# Side-chain changes in a minibinder against an Hsp20/alpha crystallin family protein

This site on an Hsp20/alpha crystallin family protein from a Deltaproteobacteria bacterium poses a problem of mixed chemistry. A helical stretch offers aromatic and aliphatic side chains, while the neighbouring strands and loops intersperse hydrophobic groups with charges of both signs. A binder must cover the nonpolar surface without leaving polar groups unpaired. All structures and outcomes described here come from computational prediction and assessment of the interface, not from measurement.

Target sequence: MAKPSDEREVKIYRVERSFQGYLDRALGEEKVREPLVDIYETKERVRIEVELPGVKRDEIEAYVIKDKVFVRGYKREEFYLEVGEEKRKFICLEREFGEYYREIEMPVPCNTAQGRARLEDGVLVIEFPKVEDRRGQRRDIKIE

Starting binder, with 64 residues and four helices: SRPVAEFSAYIARTDPEILREEGRNSLRLNPTPEYRRRVVDLLRQIAREFGDPGALALADYLEQ

Computed backbone of the complex, before any changes:
Amino acid sequence: MAKPSDEREVKIYRVERSFQGYLDRALGEEKVREPLVDIYETKERVRIEVELPGVKRDEIEAYVIKDKVFVRGYKREEFYLEVGEEKRKFICLEREFGEYYREIEMPVPCNTAQGRARLEDGVLVIEFPKVEDRRGQRRDIKIE
Amino acid sequence: SRPVAEFSAYIARTDPEILREEGRNSLRLNPTPEYRRRVVDLLRQIAREFGDPGALALADYLEQ
């Protein structure tokens, strides 16, 4: 039976409950609002994509501590109720607003000082270079 | 209970610096004194029930 050994294989990461998720369950609370996330890597980089539709750039905070990325966002309910002569009859109300929070564990070691992020079409894209492997580099040893 | 035990296990395996940031963020998400007391009390329960010094340290950190 052949074993997968190709570095290009997609690794399957278990979905881990965040700190907030564990805390909410322990307190008997109903739900933690977490944006959806895709994580993938290329040869040189790790990329994290966080869905934050309708969240403005100045309402997003993203940072890294050690090997964990933290994302906070706030989605404002901005609309004009009963503007003009038209009133709204709501048939379905399912959109979520307010605080969004996600913790993301990096799959491999990265140079966190070189992280970059941008917001494109409601997706926060965070990118880190992987740690450079210098073990194959020649190093001369001085004889004294 | 099982949810409390699962939380205790998470605390035990998580870096204390990460835990402090996560706890701080939880209190920022729910910034009432009542919620903080609930969180701190739960962490102290975990420390007592499971003998987890990390949970006690986090409780002390968040209470201040």

Mutations always refer to the binder. Each candidate is made from, and compared with, the best design so far, called the parent.

1. E17D with R28N ranks lower than the starting design, which remains the parent. Both sites are in helix 2, where E17 lies against target I65 and pairs with K66, and R28 pairs with target E61. Both replacements are shorter, and one removes a charge, but the candidate has no reliable modelled pose to show which matters.

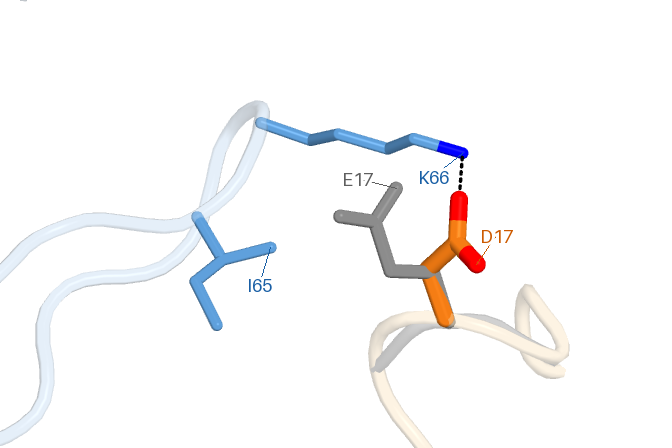
E17D beside target I65 and K66, with the old side chain in gray, the new one in orange and target residues in blue. In every panel, a dashed line is a polar contact in that particular model; the discussion ignores those that don't recur across predictions.

2. V40I, in helix 3, leaves predicted binding essentially unchanged. Neither valine nor isoleucine makes steady contact with the target, so the added carbon has no evident role at the interface. The parent is kept.

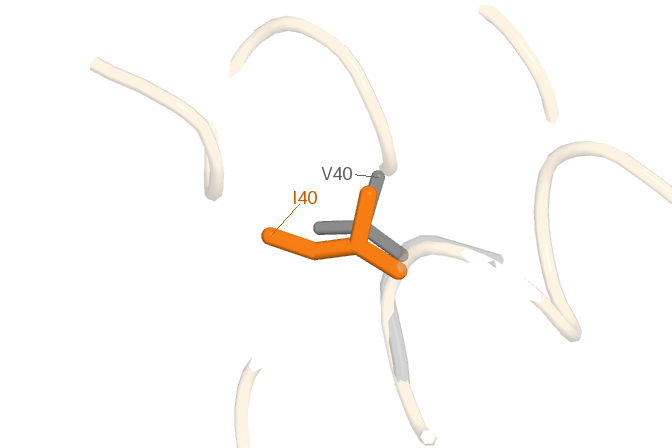
V40I, with no target residue close enough to be drawn.

3. E6R, Y10T and L58E together are predicted to weaken binding and are dropped. In the parent, E6 of helix 1 forms salt bridges with target R17 and R25, Y10 rests on target F19 and Y22, and L58 of helix 4 also meets F19. No dependable pose emerges. Charge repulsion, the loss of a ring and an acid beside a hydrophobic group are all plausible causes.

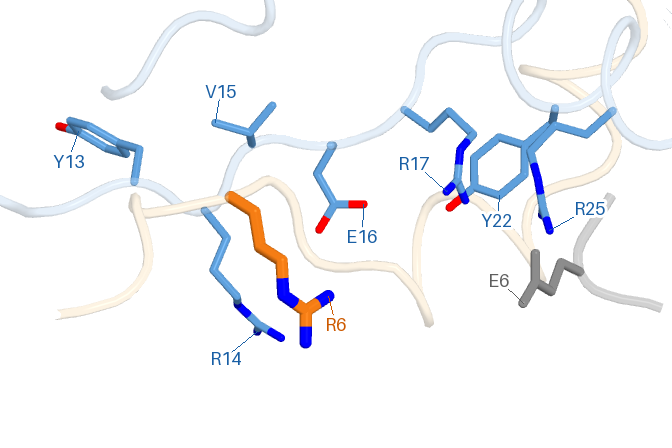
E6R near target R17, Y22 and R25, with the candidate laid onto the parent's pose.

4. L29M ranks about level with the parent and is not adopted. Methionine lies against target Q20, E99 and Y101 just as leucine does, suggesting that this helix 2 position accepts either a branched or a flexible nonpolar chain.

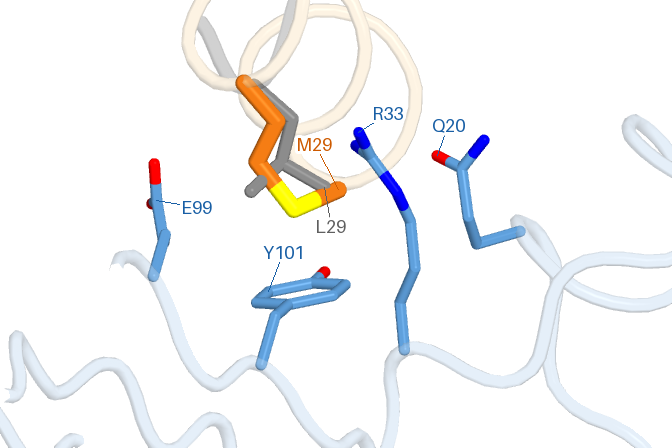
L29M among target Q20, R33, E99 and Y101.

5. V4I, E22S and L29M together are expected to enhance affinity, and this candidate becomes the parent. I4, in helix 1, keeps the contact with target A26, and M29 keeps its neighbours. In helix 2, E22 pairs with target K68 but sits close to the like charge of E103. Serine gives up that salt bridge and a contact with F70, stays against F19, and hydrogen-bonds to E103. Relief of repulsion is a reasonable explanation, since L29M alone has no clear effect, although V4I may also contribute.

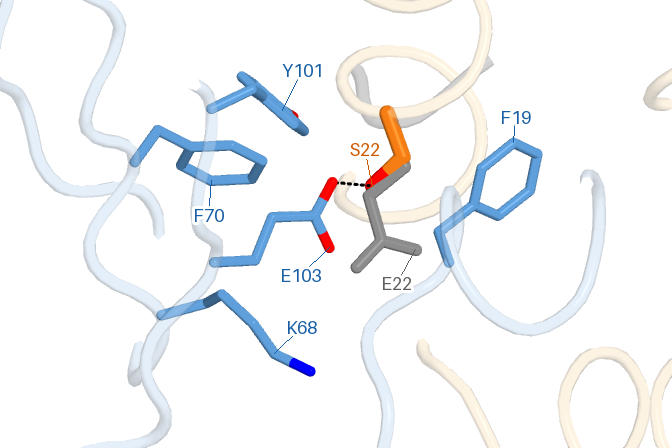
E22S among target F19, K68, F70, Y101 and E103.

6. R13Q, I18K and R38Q give a candidate that ranks lower and is set aside. Position 13, in helix 1, loses its salt bridge to target E16 and its hydrogen bond to Y22. Position 18, in helix 2, leaves target K68, perhaps repelled by it. In helix 3, Q38 only grazes target L27, whereas arginine bonds to its backbone and pairs with E29. The binder shifts, also separating its Y10 from target K68 and its D15 from K66.

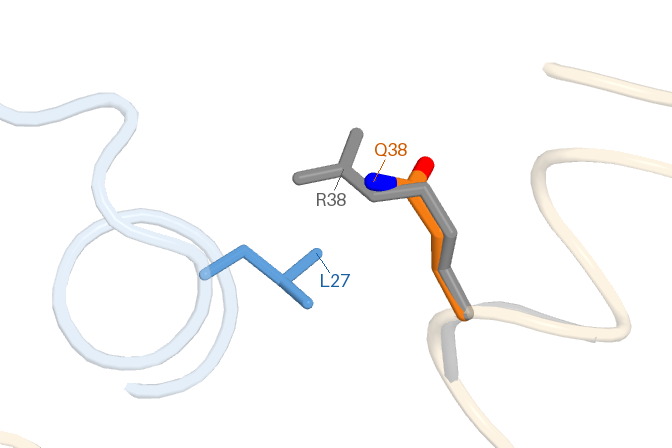
R38Q near target L27, with the parent binder laid onto the new pose.

7. I4F, F7I and G23F are predicted to weaken binding, so the parent stands. In helix 1, F4 scarcely reaches target A26, and I7 keeps Y22 and L23 but loses F19 and A26. In helix 2, F23 gains packing against target F19 and L23. The pose moves, however, and binder R13 loses its salt bridge to target E16. The new rings may be too bulky for the original arrangement.

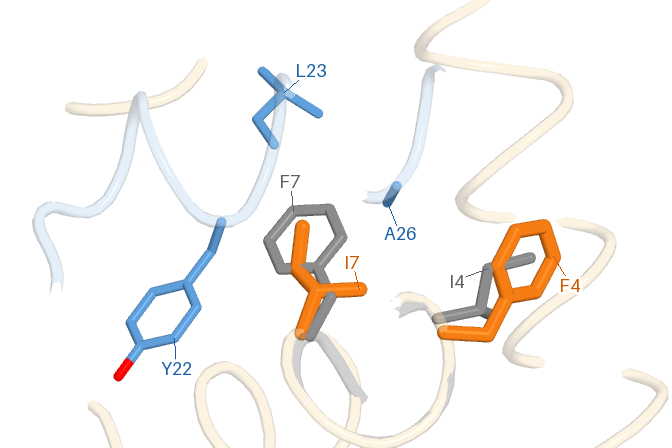
F7I and I4F near target Y22, L23 and A26, with the parent binder laid onto the new pose.

8. N25F alone ranks far lower and is rejected. N25, in helix 2, hydrogen-bonds to target Y63 and Y101 and also lies against Y101. Phenylalanine cannot make those bonds and needs more room, which probably explains why no convincing pose is found. Aromatic neighbours do not necessarily call for an aromatic partner.

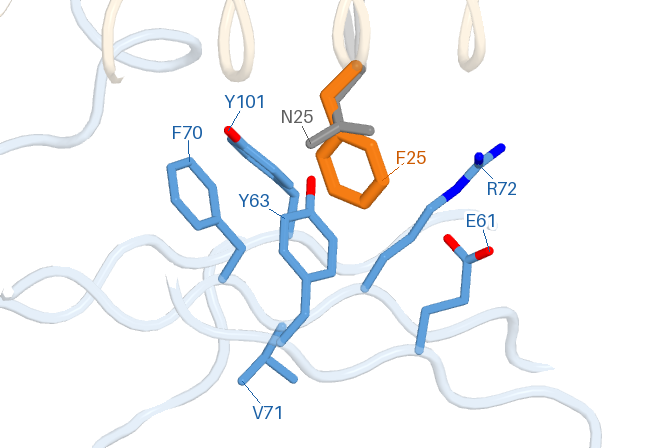
N25F among target E61, Y63, F70, R72 and Y101.

9. P3A with G23A is predicted to strengthen binding, and both mutations are carried forward. A3, in helix 1, meets target R25 as proline does. G23 hardly reaches target F19, whereas the methyl group of A23 rests against it. Alanine may fill a small gap without the bulk of the phenylalanine in candidate 7, and it generally stabilizes a helix relative to glycine. The two effects are not separated.

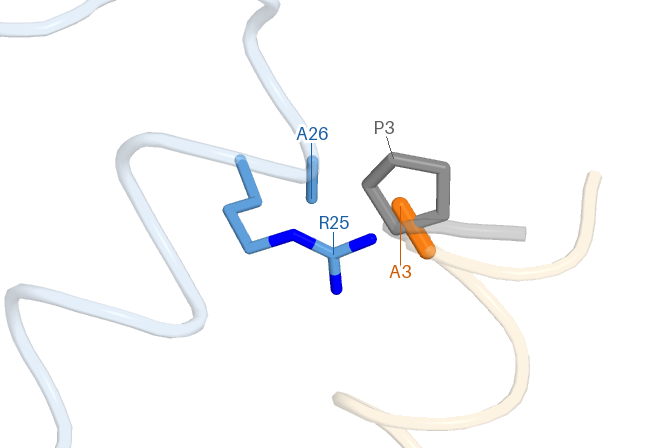
P3A beside target R25 and A26.

10. E21V with D60R makes little difference to expected affinity and is not retained. V21, in helix 2, still contacts target Y63, I65 and F70 but cannot hydrogen-bond to Y63. Position 60, in helix 4, stays clear of the target. Binder I18 gains packing on target I65 and F70 while E17 and R28 lose some of theirs, so gains and losses may cancel.

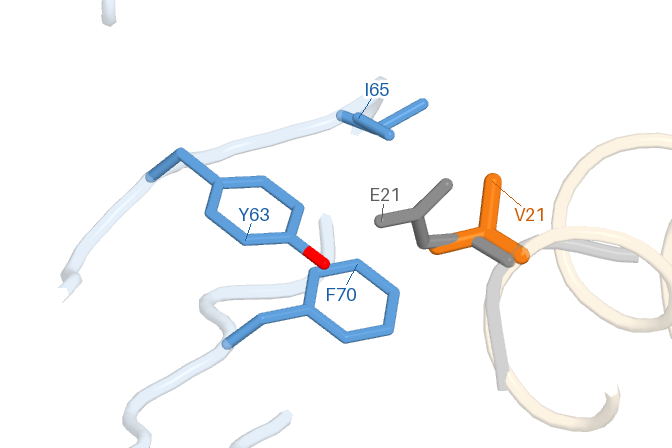
E21V against target Y63, I65 and F70.

11. Y10I, E17D and M29N are expected to reduce affinity sharply and are discarded. I10 keeps target Y22 but loses F19 and the hydrogen bond to K68. D17 still pairs with target K66 but no longer reaches I65. N29 trades packing on target E99 for hydrogen bonds to Q20 and R72, while binder S26 and Y35 lose their own bonds to Q20. The new polar contacts apparently fail to compensate for the losses.

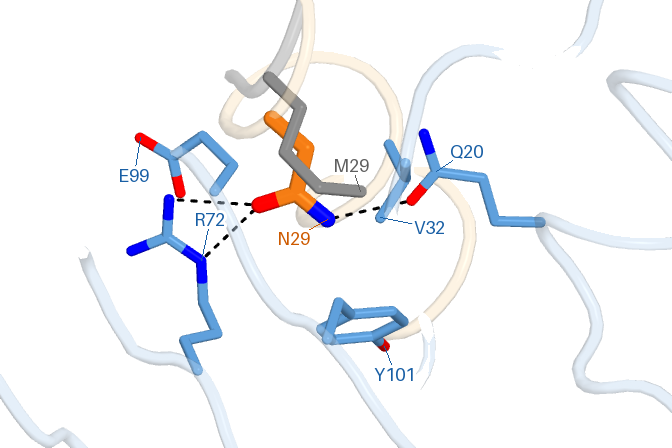
M29N among target Q20, V32, R72, E99 and Y101.

12. E17K ranks lower, leaving the parent in place. Lysine preserves the contact with target I65, but the salt bridge to K66 disappears. This single change suggests that the negative charge matters, since a long side chain of opposite charge does not substitute for it.

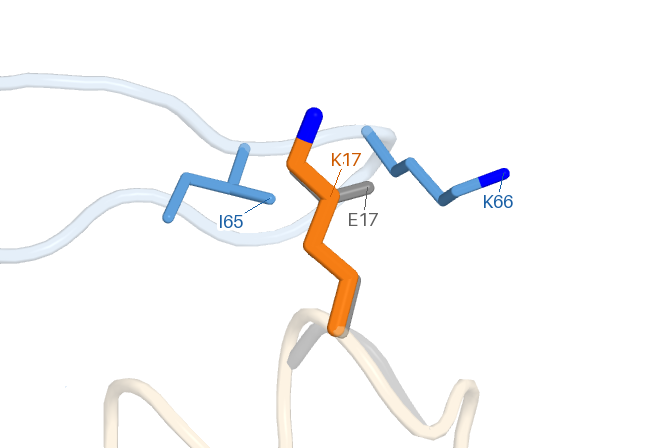
E17K beside target I65 and K66.

13. S22H is predicted to weaken binding greatly and is not kept. Serine fits against target F19 while bonding to E103, and with histidine the binder has no trustworthy pose. Because the longer but flexible glutamate is accommodated in the starting design, the rigid ring may be the difficulty.

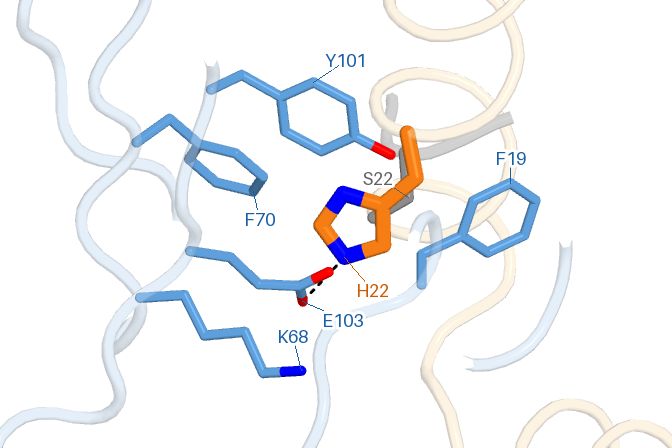
S22H among target F19, K68, F70, Y101 and E103.

14. A12R, in helix 1, ranks higher and gives the new parent. Neither alanine nor arginine touches the target consistently, although nearby binder Y10 gains packing against target E16. The effect may be indirect, and the contacts do not establish its cause.

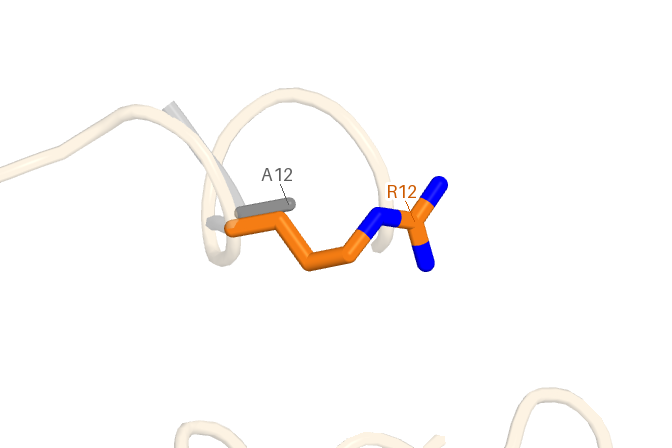
A12R, with no target residue near enough to be shown.

15. S22K, R28Q and Y35L together rank far below the parent, which is retained. The candidate cannot be placed with confidence. Q28 removes a like charge near target R72, but L35, in helix 3, cannot reproduce the tyrosine's hydrogen bond to target Q20. K22 could in principle pair with target E103, yet it also brings length and positive charge close to K68. No single mutation can be blamed.

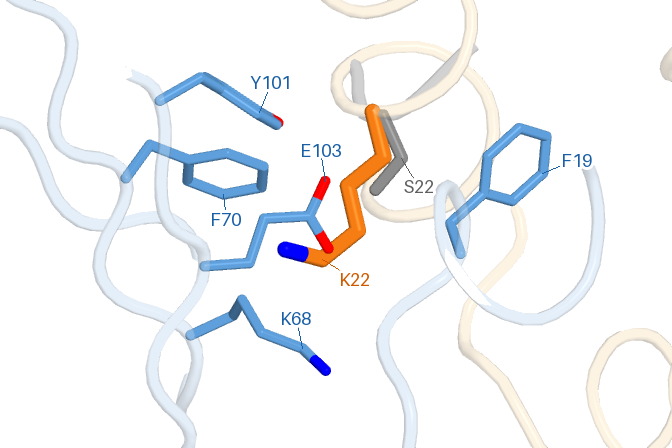
S22K among target F19, K68, F70, Y101 and E103, with the candidate laid onto the parent's pose.

16. F7L with S26A has no clear effect on predicted binding, and the parent is unchanged. Leucine covers target F19, Y22 and L23 as phenylalanine does. A26, in binder helix 2, loses the serine's hydrogen bond to target Q20, and binder L42 loses contact with target A26. Neither the ring nor the hydroxyl seems essential in this setting.

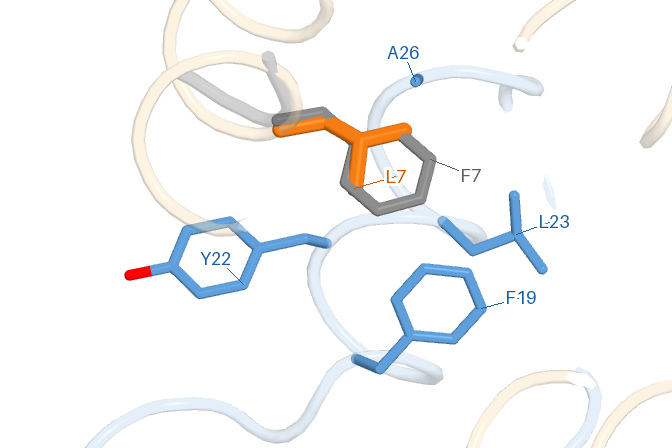
F7L against target F19, Y22, L23 and A26.

17. F7I alone ranks about the same as the parent and is not taken forward. Isoleucine keeps target Y22 and L23 but loses F19. Small rearrangements follow, with binder Y10 gaining a hydrogen bond to target E103 and binder R38 losing its bond to the L27 backbone. This tolerance suggests that I4F or G23F accounts for the decline in candidate 7, although the parents differ.

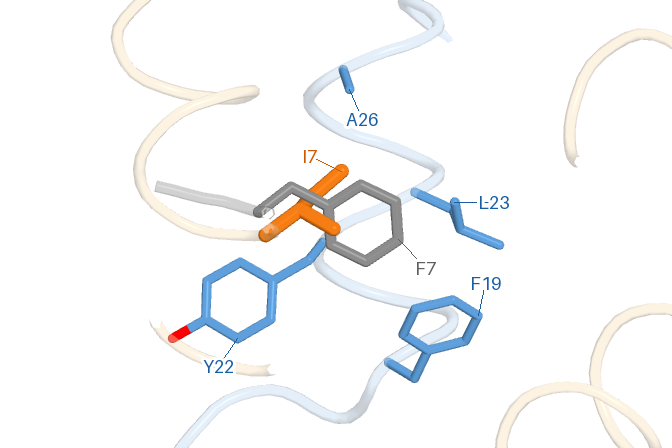
F7I near target F19, Y22, L23 and A26.

18. R24D, N25P and M29L, all in helix 2, are expected to reduce affinity severely and are dropped. No credible pose is obtained. R24 has no steady target contact, and leucine at 29 performs like methionine in candidate 4. Suspicion therefore falls on proline, which removes the hydrogen bonds to target Y63 and Y101 and tends to break helices, but it is not tested alone.

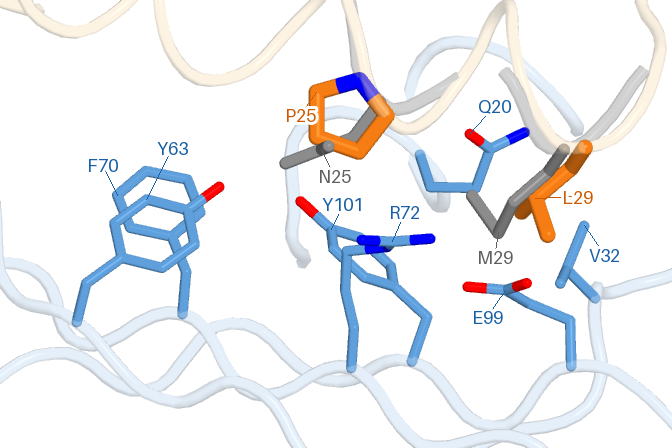
M29L and N25P near target Q20, Y63, E99 and Y101, with the candidate laid onto the parent's pose.

19. Y10L, D15S and Y35F rank much lower, and the parent is kept. L10 holds target F19 and Y22 but loses E16. S15, in the loop after helix 1, forfeits the salt bridge to target K66. F35 remains against target L27 but lacks the hydroxyl that bonds to Q20. Much of the hydrophobic packing survives, which points to the combined loss of polar interactions.

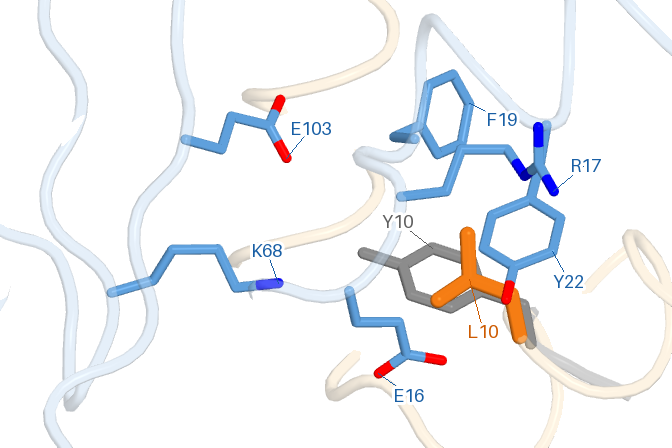
Y10L among target E16, R17, F19, Y22, K68 and E103.

The best design overall is candidate 14, carrying P3A, V4I, A12R, E22S, G23A and L29M. It ranks far higher than the starting design, and its interface is predicted with confidence.

Final sequence: SRAIAEFSAYIRRTDPEILRESARNSLRMNPTPEYRRRVVDLLRQIAREFGDPGALALADYLEQ

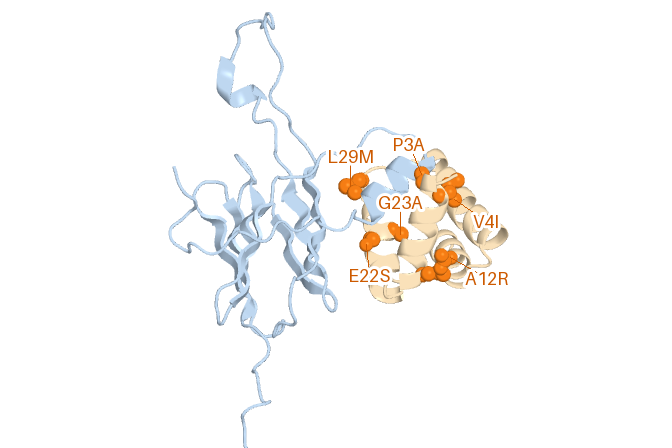
The whole final complex, with the target in pale blue, the binder in pale orange and side chains that differ from the start as orange spheres.

The predictions favor a binder that covers target F19, Y22, L23, A26 and L27 with nonpolar groups, here from binder positions 4, 7, 10, 19, 23, 39, 42 and 58. Position 7 accepts phenylalanine, leucine or isoleucine, and position 29 accepts leucine or methionine against target Y101. Small residues are favored near target F19, with alanine at 23 and serine at 22, the latter also bonding to E103. Arginine at 12 is favored for reasons that remain unclear.

Among the binder's polar contacts, the clearest preferences are asparagine at 25 for target Y63 and Y101, and glutamate at 17 for K66. Combined mutations also support, less directly, keeping E6, R13, D15 and R38 opposite their complementary charges, and tyrosine at 10 and 35. The predictions argue against rings at 22 or 25 and a positive charge at 17, and more tentatively against lysine at 22, bulk at 23 and proline within helix 2.